Changing a nanobody against a DUF4936 protein, residue by residue

A tyrosine sits on a beta strand of our target, a DUF4936 domain-containing protein from Betaproteobacteria. It belongs to a site that spans several strands and a neighbouring helix, and the binder is a nanobody. Every structure and binding verdict here comes from prediction, and none has been measured.

Target sequence: MQTLFVYYKLPVTEHDKWRPQVEAFQNELRQKWSGLSTSLMQRPEATPEGIETWMEIYSHEKGVTQEIMDSIAALAIAHGLPPKRMAEFFIPLR

Starting nanobody: QVQLVESGGGLVQAEGSLRLSCLVSGDVVLIISMGWYRQAPGKQREFVARIMGFDTLEYADSVRGRFTISKDNSKKTLYLQMGSLQPEDTAVYYCRLRGSRDYWGQGTQVTVSS

A model of the two together, with the target as the first chain:
């Protein structure tokens, strides 16, 4: 089943601004989608230039479906989340 | 509404160069990949190059070493630098953005004369 990884870079100076917004966004998604698991992670260190890398992880026992993808996109717009969000699907190792 | 607008096509002699641009407009909040495809008359649309997660670049074998894909996030623009152009590169070139949905531009014509 497909797991969605969403990642982007942010200045360290914006960490406290974005953290509660992303957490609220993920909480709303979990309330909407029964069985959706979310995580919010970061690389251990910022770059010398003061740039953090954040990773959002989404999984569901039936996979992250198109309907869930559409919901993630729509809610991200509604919450005004950072715009440069790269995404990739992974499956369990076969 | 997400829109992709290609530009930079035209007529160029063999061994020439062109730079294609794809301007992305609208609310794009999830990007799986961005890339270029092309379609020659009477042929199926084929993959040329793309940027994927972790800035991984992929190229079709026919263009590797001659074409370079890049992006400028501040300008919301995807680029394709085409060098050592040959008549076989003649096609309509399309920009593609794969996100929550799949988006295509209208295409820009590249014609390479012998």
């Amino acid at each position: 089943m497909q797991t969605l990884f969403v990642y982007y870079k942010l200045p360290v100076t914006e960490h406290d601004k974005w953290r509660p917004q992303v957490e609220a966004f993920q909480n709303e998604l979990r309330q909407k989608w029964s069985g959706l698991s979310t995580s919010l992670m970061q690389r251990p260190e910022a770059t010398p230039e003061g740039i953090e890398t954040w990773m959002e992880i989404y999984s569901h026992e039936k996979g992250v479906t198109q309907e869930i993808m559409d919901s993630i996109a729509a809610l991200a717009i509604a919450h005004g989340l950072p715009p440069k969000r790269m995404a990739e699907f992974f499956i369990p190792l076969r | 509404q997400v829109q992709l607008v290609e530009s930079g096509g035209g007529l160029v002699q063999a061994e020439g160069s062109l730079r294609l641009s794809c301007l992305v407009s609208g609310d794009v909040v999830l990007i799986i990949s961005m890339g270029w495809y092309r379609q020659a008359p009477g042929k199926q649309r084929e993959f040329v190059a793309r940027i994927m997660g972790f800035d991984t670049l992929e190229y079709a074998d026919s263009v590797r070493g001659r074409f370079t894909i890049s992006k400028d996030n501040s300008k919301k623009t995807l680029y394709l630098q085409m060098g050592s152009l040959q008549p076989e590169d003649t096609a309509v070139y399309y920009c593609r953005l794969r996100g929550s949905r799949d988006y295509w531009g209208q295409g820009t014509q590249v014609t390479v004369s012998s």

Residues are numbered sequentially along each chain, without an antibody scheme. The binder's CDR1 loop lies between the target's helix and strands, its CDR2 meets the tyrosine, Tyr7, and its CDR3 rests on the helix. Each mutant is compared with the parent sequence, the best design so far, which stays in place unless a change improves on it.

In a word, the prediction for R101G is worse. The binder's Arg101, in CDR3, lies against Gln66 on the target's helix and forms a salt bridge with Asp70. Glycine has no side chain to do either. The binder picks up contacts elsewhere, but CDR1 loses some of its hold, including a hydrogen bond to the target's Arg85.

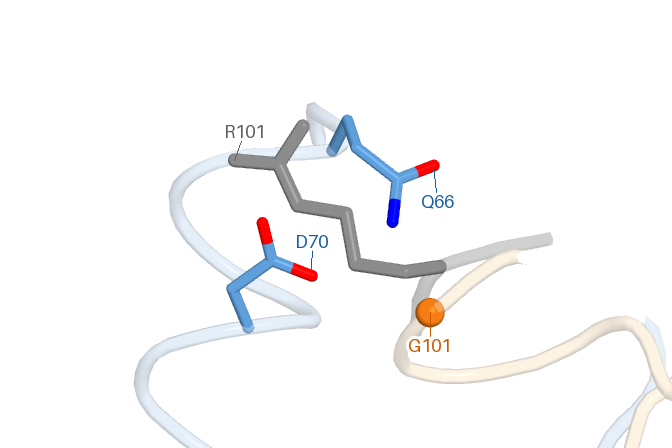
R101G beside Gln66 and Asp70, with the old side chain gray, the new residue orange and the target's residues blue. In every panel, a dashed line is a polar contact in that particular model; the text goes by what most predictions agree on, which may be fewer bonds.

The F54I mutant loses predicted affinity. Phe54, in CDR2, leans on the target's Tyr7 and hydrogen-bonds to it through the backbone. With isoleucine the binder has no reliable placement, suggesting that a branched hydrocarbon is a poor substitute for the flat ring.

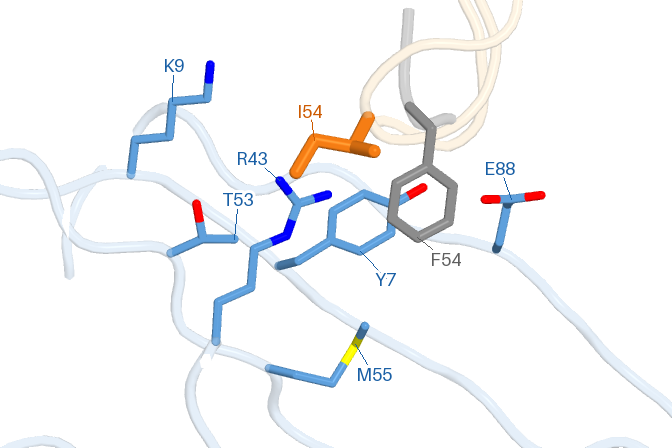
F54I with the target's Tyr7, Arg43, Met55 and Glu88.

Under R101Y, computed affinity goes down sharply. Tyrosine is large but uncharged, so it cannot replace the salt bridge to the target's Asp70, and no dependable complex emerges.

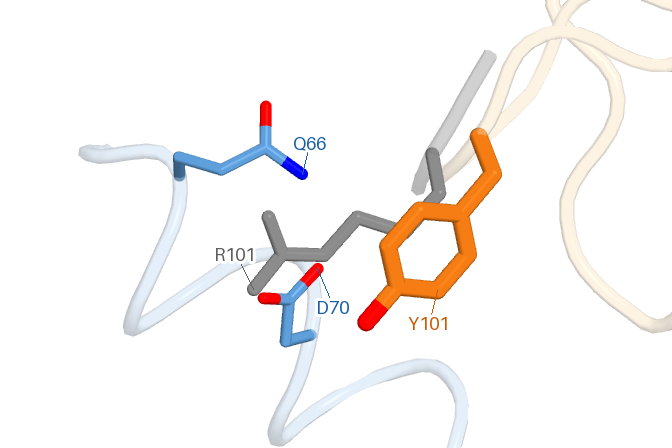
R101Y with the target's Gln66 and Asp70.

The one-word forecast for V29Q is neutral. Val29, in CDR1, touches Ala73, Ala76 and Ile77 on the target's helix, and its backbone bonds to Arg85. Glutamine keeps those helix contacts and also bonds to Arg85. Nearby, the binder's Leu30 gains contacts while CDR3 loses some, and the parent keeps valine.

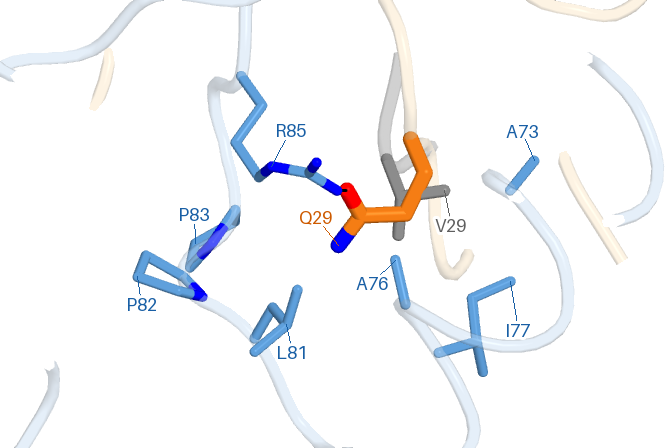
V29Q with the target's Ala73, Ala76, Ile77 and Arg85.

The S100F mutant is predicted to lose much of its affinity. Ser100, in CDR3, nestles against the target's Met69 and makes a backbone hydrogen bond to Gln66. Phenylalanine leaves the binding mode uncertain, perhaps because a ring cannot fit so close to the helix.

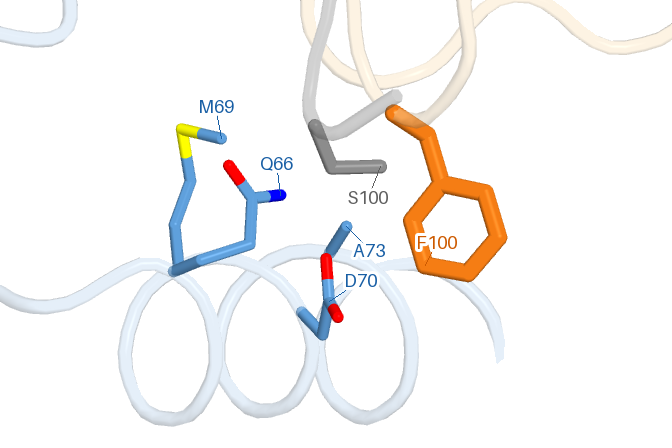
S100F with the target's Gln66, Met69, Asp70 and Ala73.

With S100L, modelled affinity falls steeply. Leucine might seem a natural partner for the target's Met69, yet the binder finds no settled position. Both replacements are bigger and greasier than serine, so either property could be responsible.

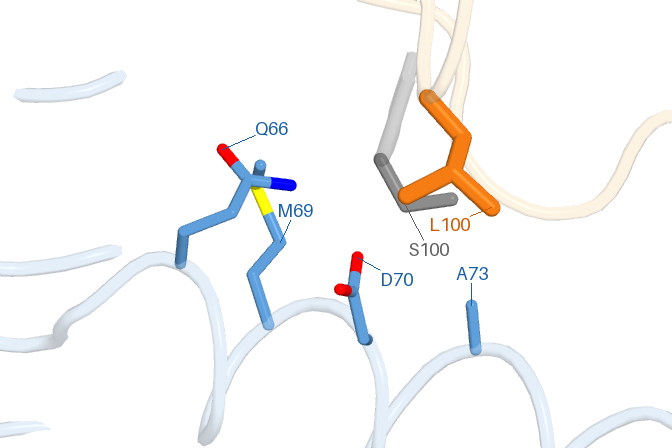
S100L with the target's Gln66, Met69, Asp70 and Ala73.

Summed up in a word, F54L is predicted to be worse. Leucine still touches the target's Tyr7, but its backbone now bonds to Glu88, while the binder's Gly53 takes over bonding to Tyr7. CDR1 and CDR3 both shed helix contacts. Leucine may simply offer the tyrosine less surface than a ring does.

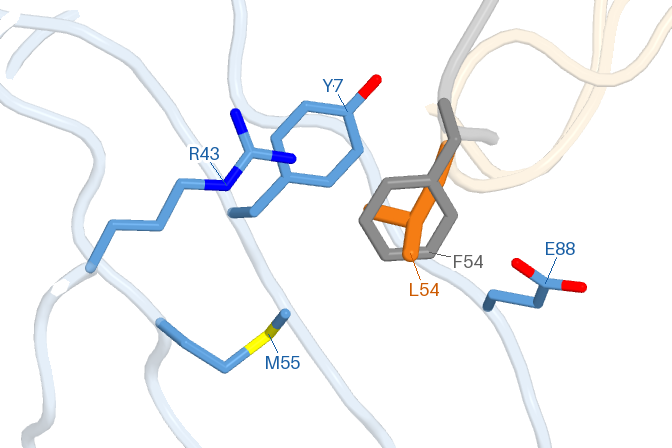
F54L with the target's Tyr7, Arg43, Met55 and Glu88.

The F54T mutant also gives up predicted affinity. Threonine is small and polar, with little surface to lay against the target's Tyr7, and the complex cannot be modelled with confidence.

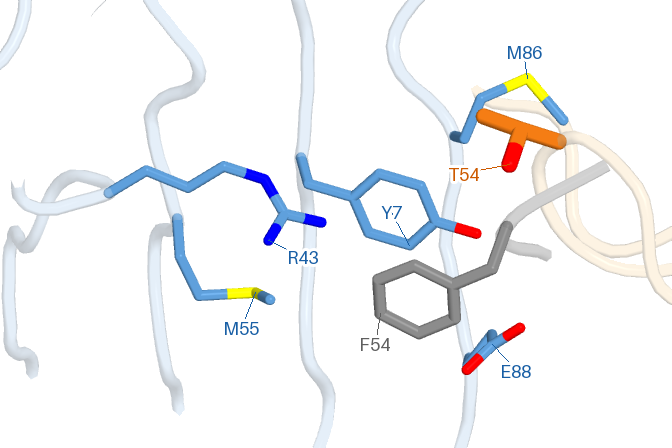
F54T with the target's Tyr7, Arg43, Met55 and Glu88.

Under I31S, expected affinity goes down. Ile31, in CDR1, makes backbone-to-backbone hydrogen bonds with the target's Arg85 and Ala87, much as neighbouring strands do, and its side chain covers Met86. Serine keeps the bonds but loses Met86, so that nonpolar contact probably matters in its own right.

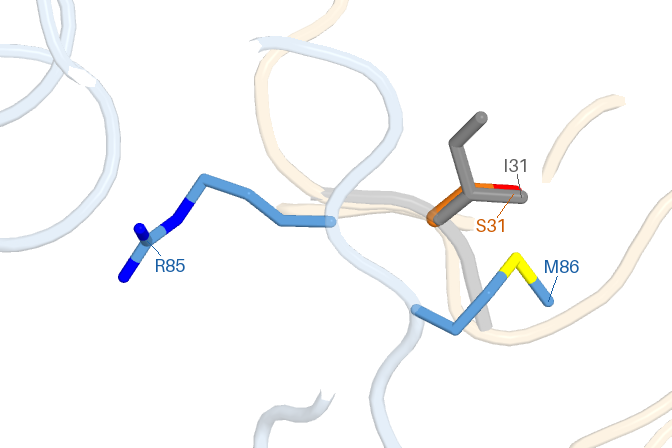
I31S with the target's Arg85 and Met86.

The computed verdict on I31F is worse. Phenylalanine is nonpolar enough for the target's Met86, but it yields no trustworthy complex. A rigid ring may disturb the close approach that the backbone bonds require.

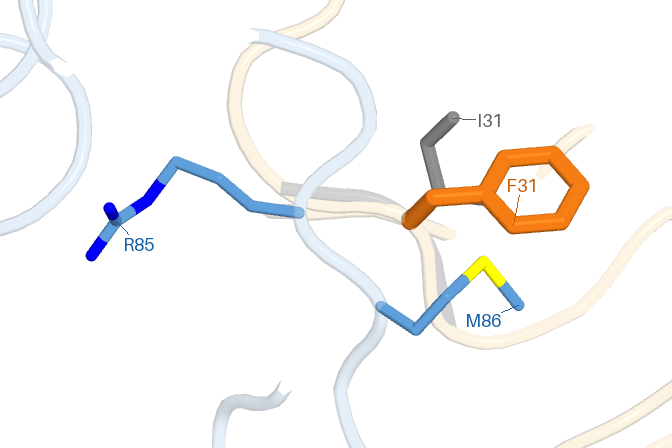
I31F with the target's Arg85 and Met86.

The I31H mutant suffers a large loss of predicted affinity. Again the binder has no clear placement. Histidine is both a ring and polar, which plausibly combines the drawbacks of phenylalanine and serine beside the target's Met86.

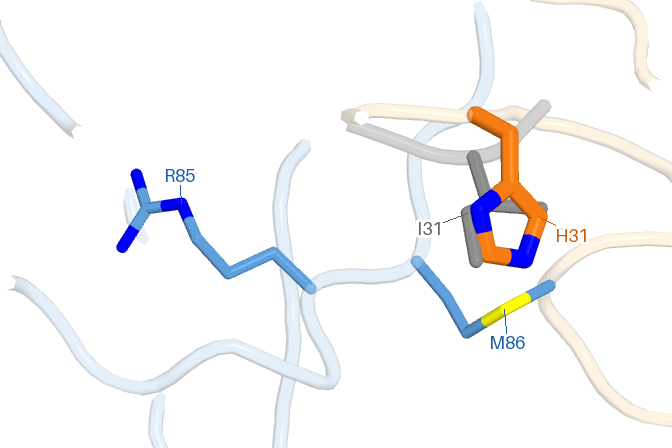
I31H laid onto the parent's pose, with the target's Arg85 and Met86.

Under F54W, predicted affinity goes up. Tryptophan preserves both the packing and the backbone bond with the target's Tyr7, and extends to Arg43, Thr53 and Met55. The binder's Leu30 also gains the target's Ala87. A broader aromatic face seems to cover surface that the smaller residues leave bare. This change joins the parent sequence.

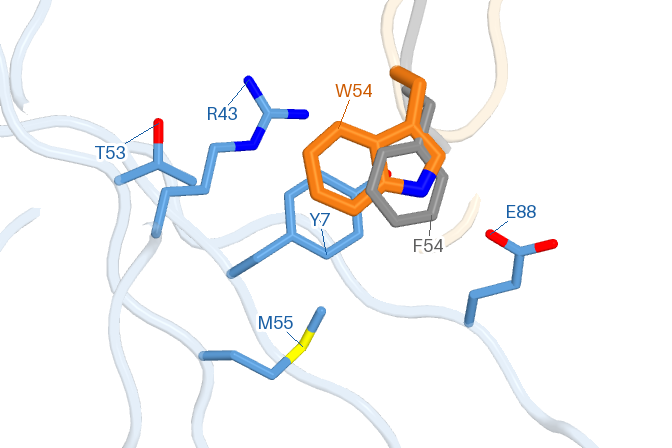
F54W with the target's Tyr7, Arg43, Thr53 and Met55.

For R101K, the prediction in a word is worse. Lysine retains the salt bridge with the target's Asp70 but no longer rests on Gln66. Charge alone is apparently not enough, and arginine's flat tip, with its several hydrogen-bond donors, may suit the helix better.

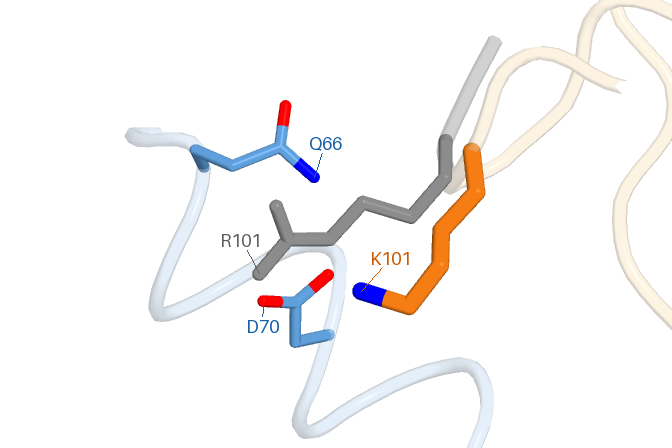
R101K with the target's Gln66 and Asp70.

The S100L mutant, now made in the Trp54 parent, loses a great deal of computed affinity. Serine's backbone bonds to the target's Gln66 in this parent too, whereas leucine again leaves the complex unresolved. The gain in CDR2 does not rescue it.

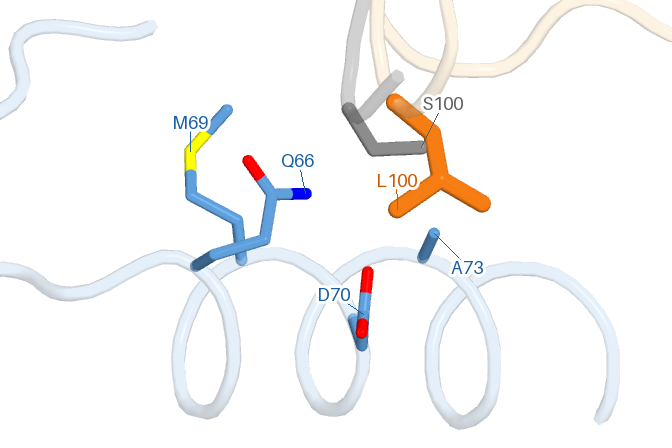
S100L in the Trp54 parent, with the target's Gln66, Met69, Asp70 and Ala73.

With L30F, modelled affinity rises. Leu30, in CDR1, sits between Met69 on the target's helix and Val6 and Ala87 on its strands. Phenylalanine keeps Met69 and Ala87 and reaches Leu4 and Arg85, although the Val6 contact and the backbone bond from the binder's Trp54 to Tyr7 drop out. The ring likely fills this largely nonpolar space more fully. The parent now carries Phe30 and Trp54.

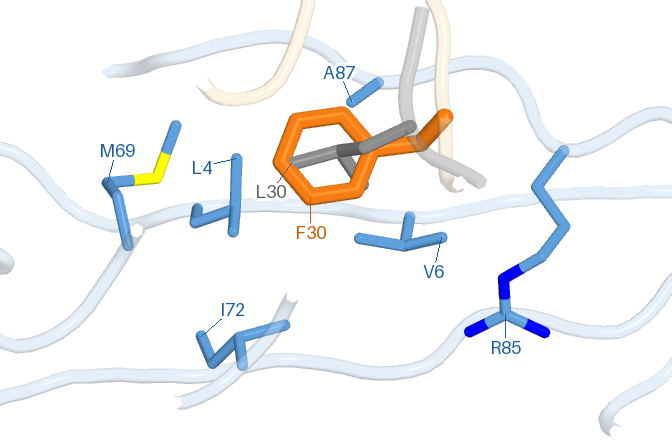
L30F with the target's Leu4, Val6, Met69, Arg85 and Ala87.

The short forecast for R101S is much worse. Serine makes no lasting contact with the target, giving up both Gln66 and Asp70. As with glycine, CDR1 loosens at the target's Ala76, Ile77 and Arg85. The binder's Trp54 finds new neighbours, hinting that the whole nanobody shifts without its salt bridge.

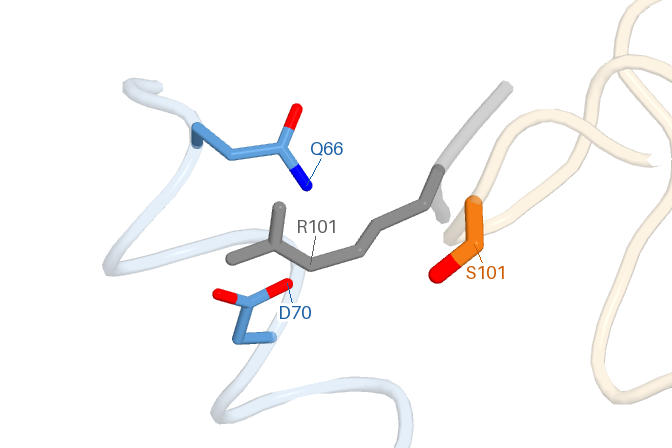
R101S with the target's Gln66 and Asp70.

The R101N mutant is expected to lose affinity heavily. Asparagine can donate hydrogen bonds, but it is short and neutral, a poor stand-in for arginine opposite the target's Asp70. No convincing binding arrangement appears.

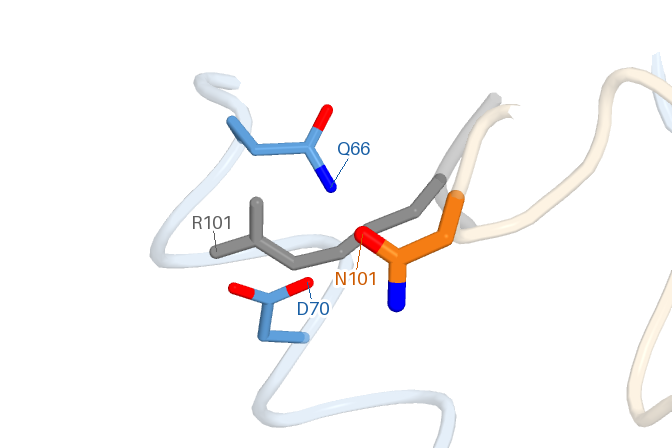
R101N with the target's Gln66 and Asp70.

Under F30K, predicted affinity plunges, and the binder's position becomes uncertain. Lysine would put a positive charge among the target's Leu4, Met69 and Ala87, and near its positive Arg85. Burying a charge where the ring sat is probably costly.

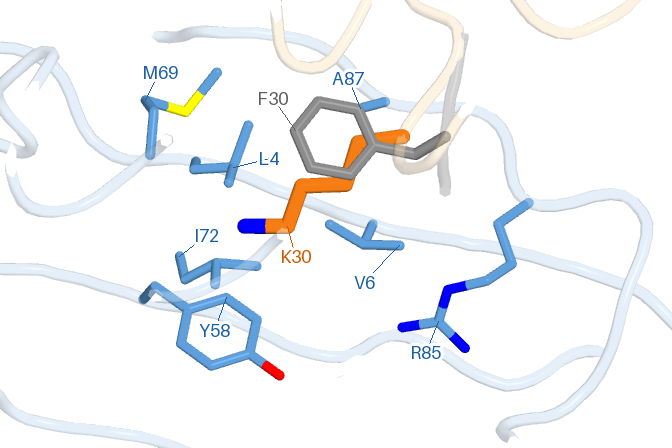
F30K laid onto the parent's pose, with the target's Leu4, Val6, Met69, Arg85 and Ala87.

In a word, the prediction for G99S is better. Position 99, in CDR3, only grazes the target's Met69 as either glycine or serine, so the contacts do not explain the gain. Serine might steady the loop, but that is conjecture. The change is kept.

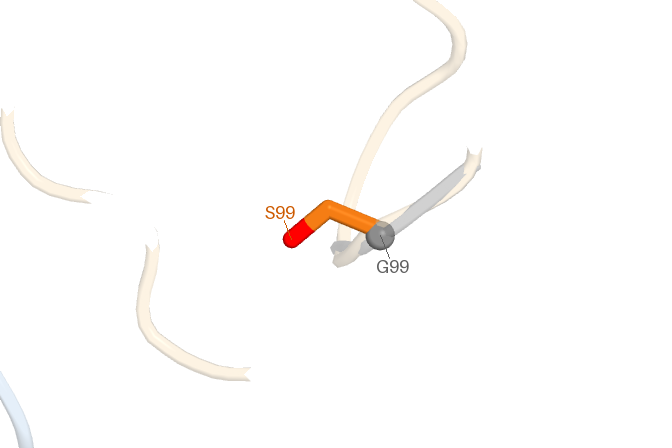
G99S, with no target residue close enough to be drawn.

The best design overall combines L30F, F54W and G99S. Its interface is modelled with confidence, and it is predicted to bind far better than the starting nanobody.

Final nanobody: QVQLVESGGGLVQAEGSLRLSCLVSGDVVFIISMGWYRQAPGKQREFVARIMGWDTLEYADSVRGRFTISKDNSKKTLYLQMGSLQPEDTAVYYCRLRSSRDYWGQGTQVTVSS

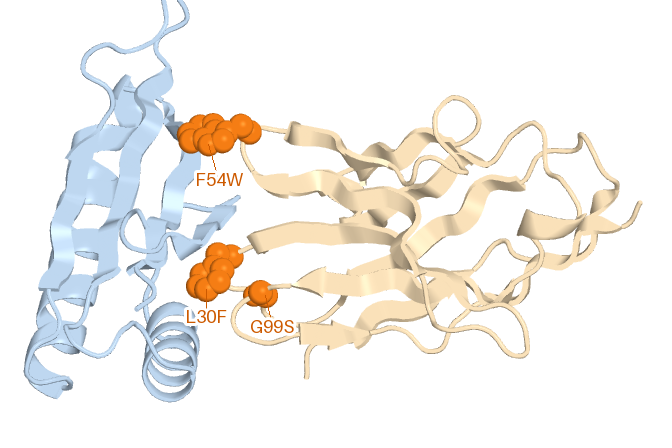
The whole final complex, with the target pale blue, the binder pale orange and the side chains that differ from the start as orange spheres.

The predictions favor an aromatic ring at binder position 30, between the target's Leu4, Val6, Met69 and Ala87, and tryptophan at 54, against Tyr7 and Thr53. They favor isoleucine at 31, covering the target's Met86 while its backbone pairs with Arg85 and Ala87. The binder's Asp27 and Ile32 add contacts with Ile77 and Phe89 respectively, though neither is varied here. Against the helix, the preference is for arginine at 101 to pair with Asp70, a small serine at 100 beside Gln66 and Met69, and serine over glycine at 99. Position 29 accepts valine or glutamine.

The same predictions argue against lysine at 30, rings or serine at 31, smaller nonaromatic residues at 54, bulky nonpolar side chains at 100, and giving up arginine at 101, even for lysine.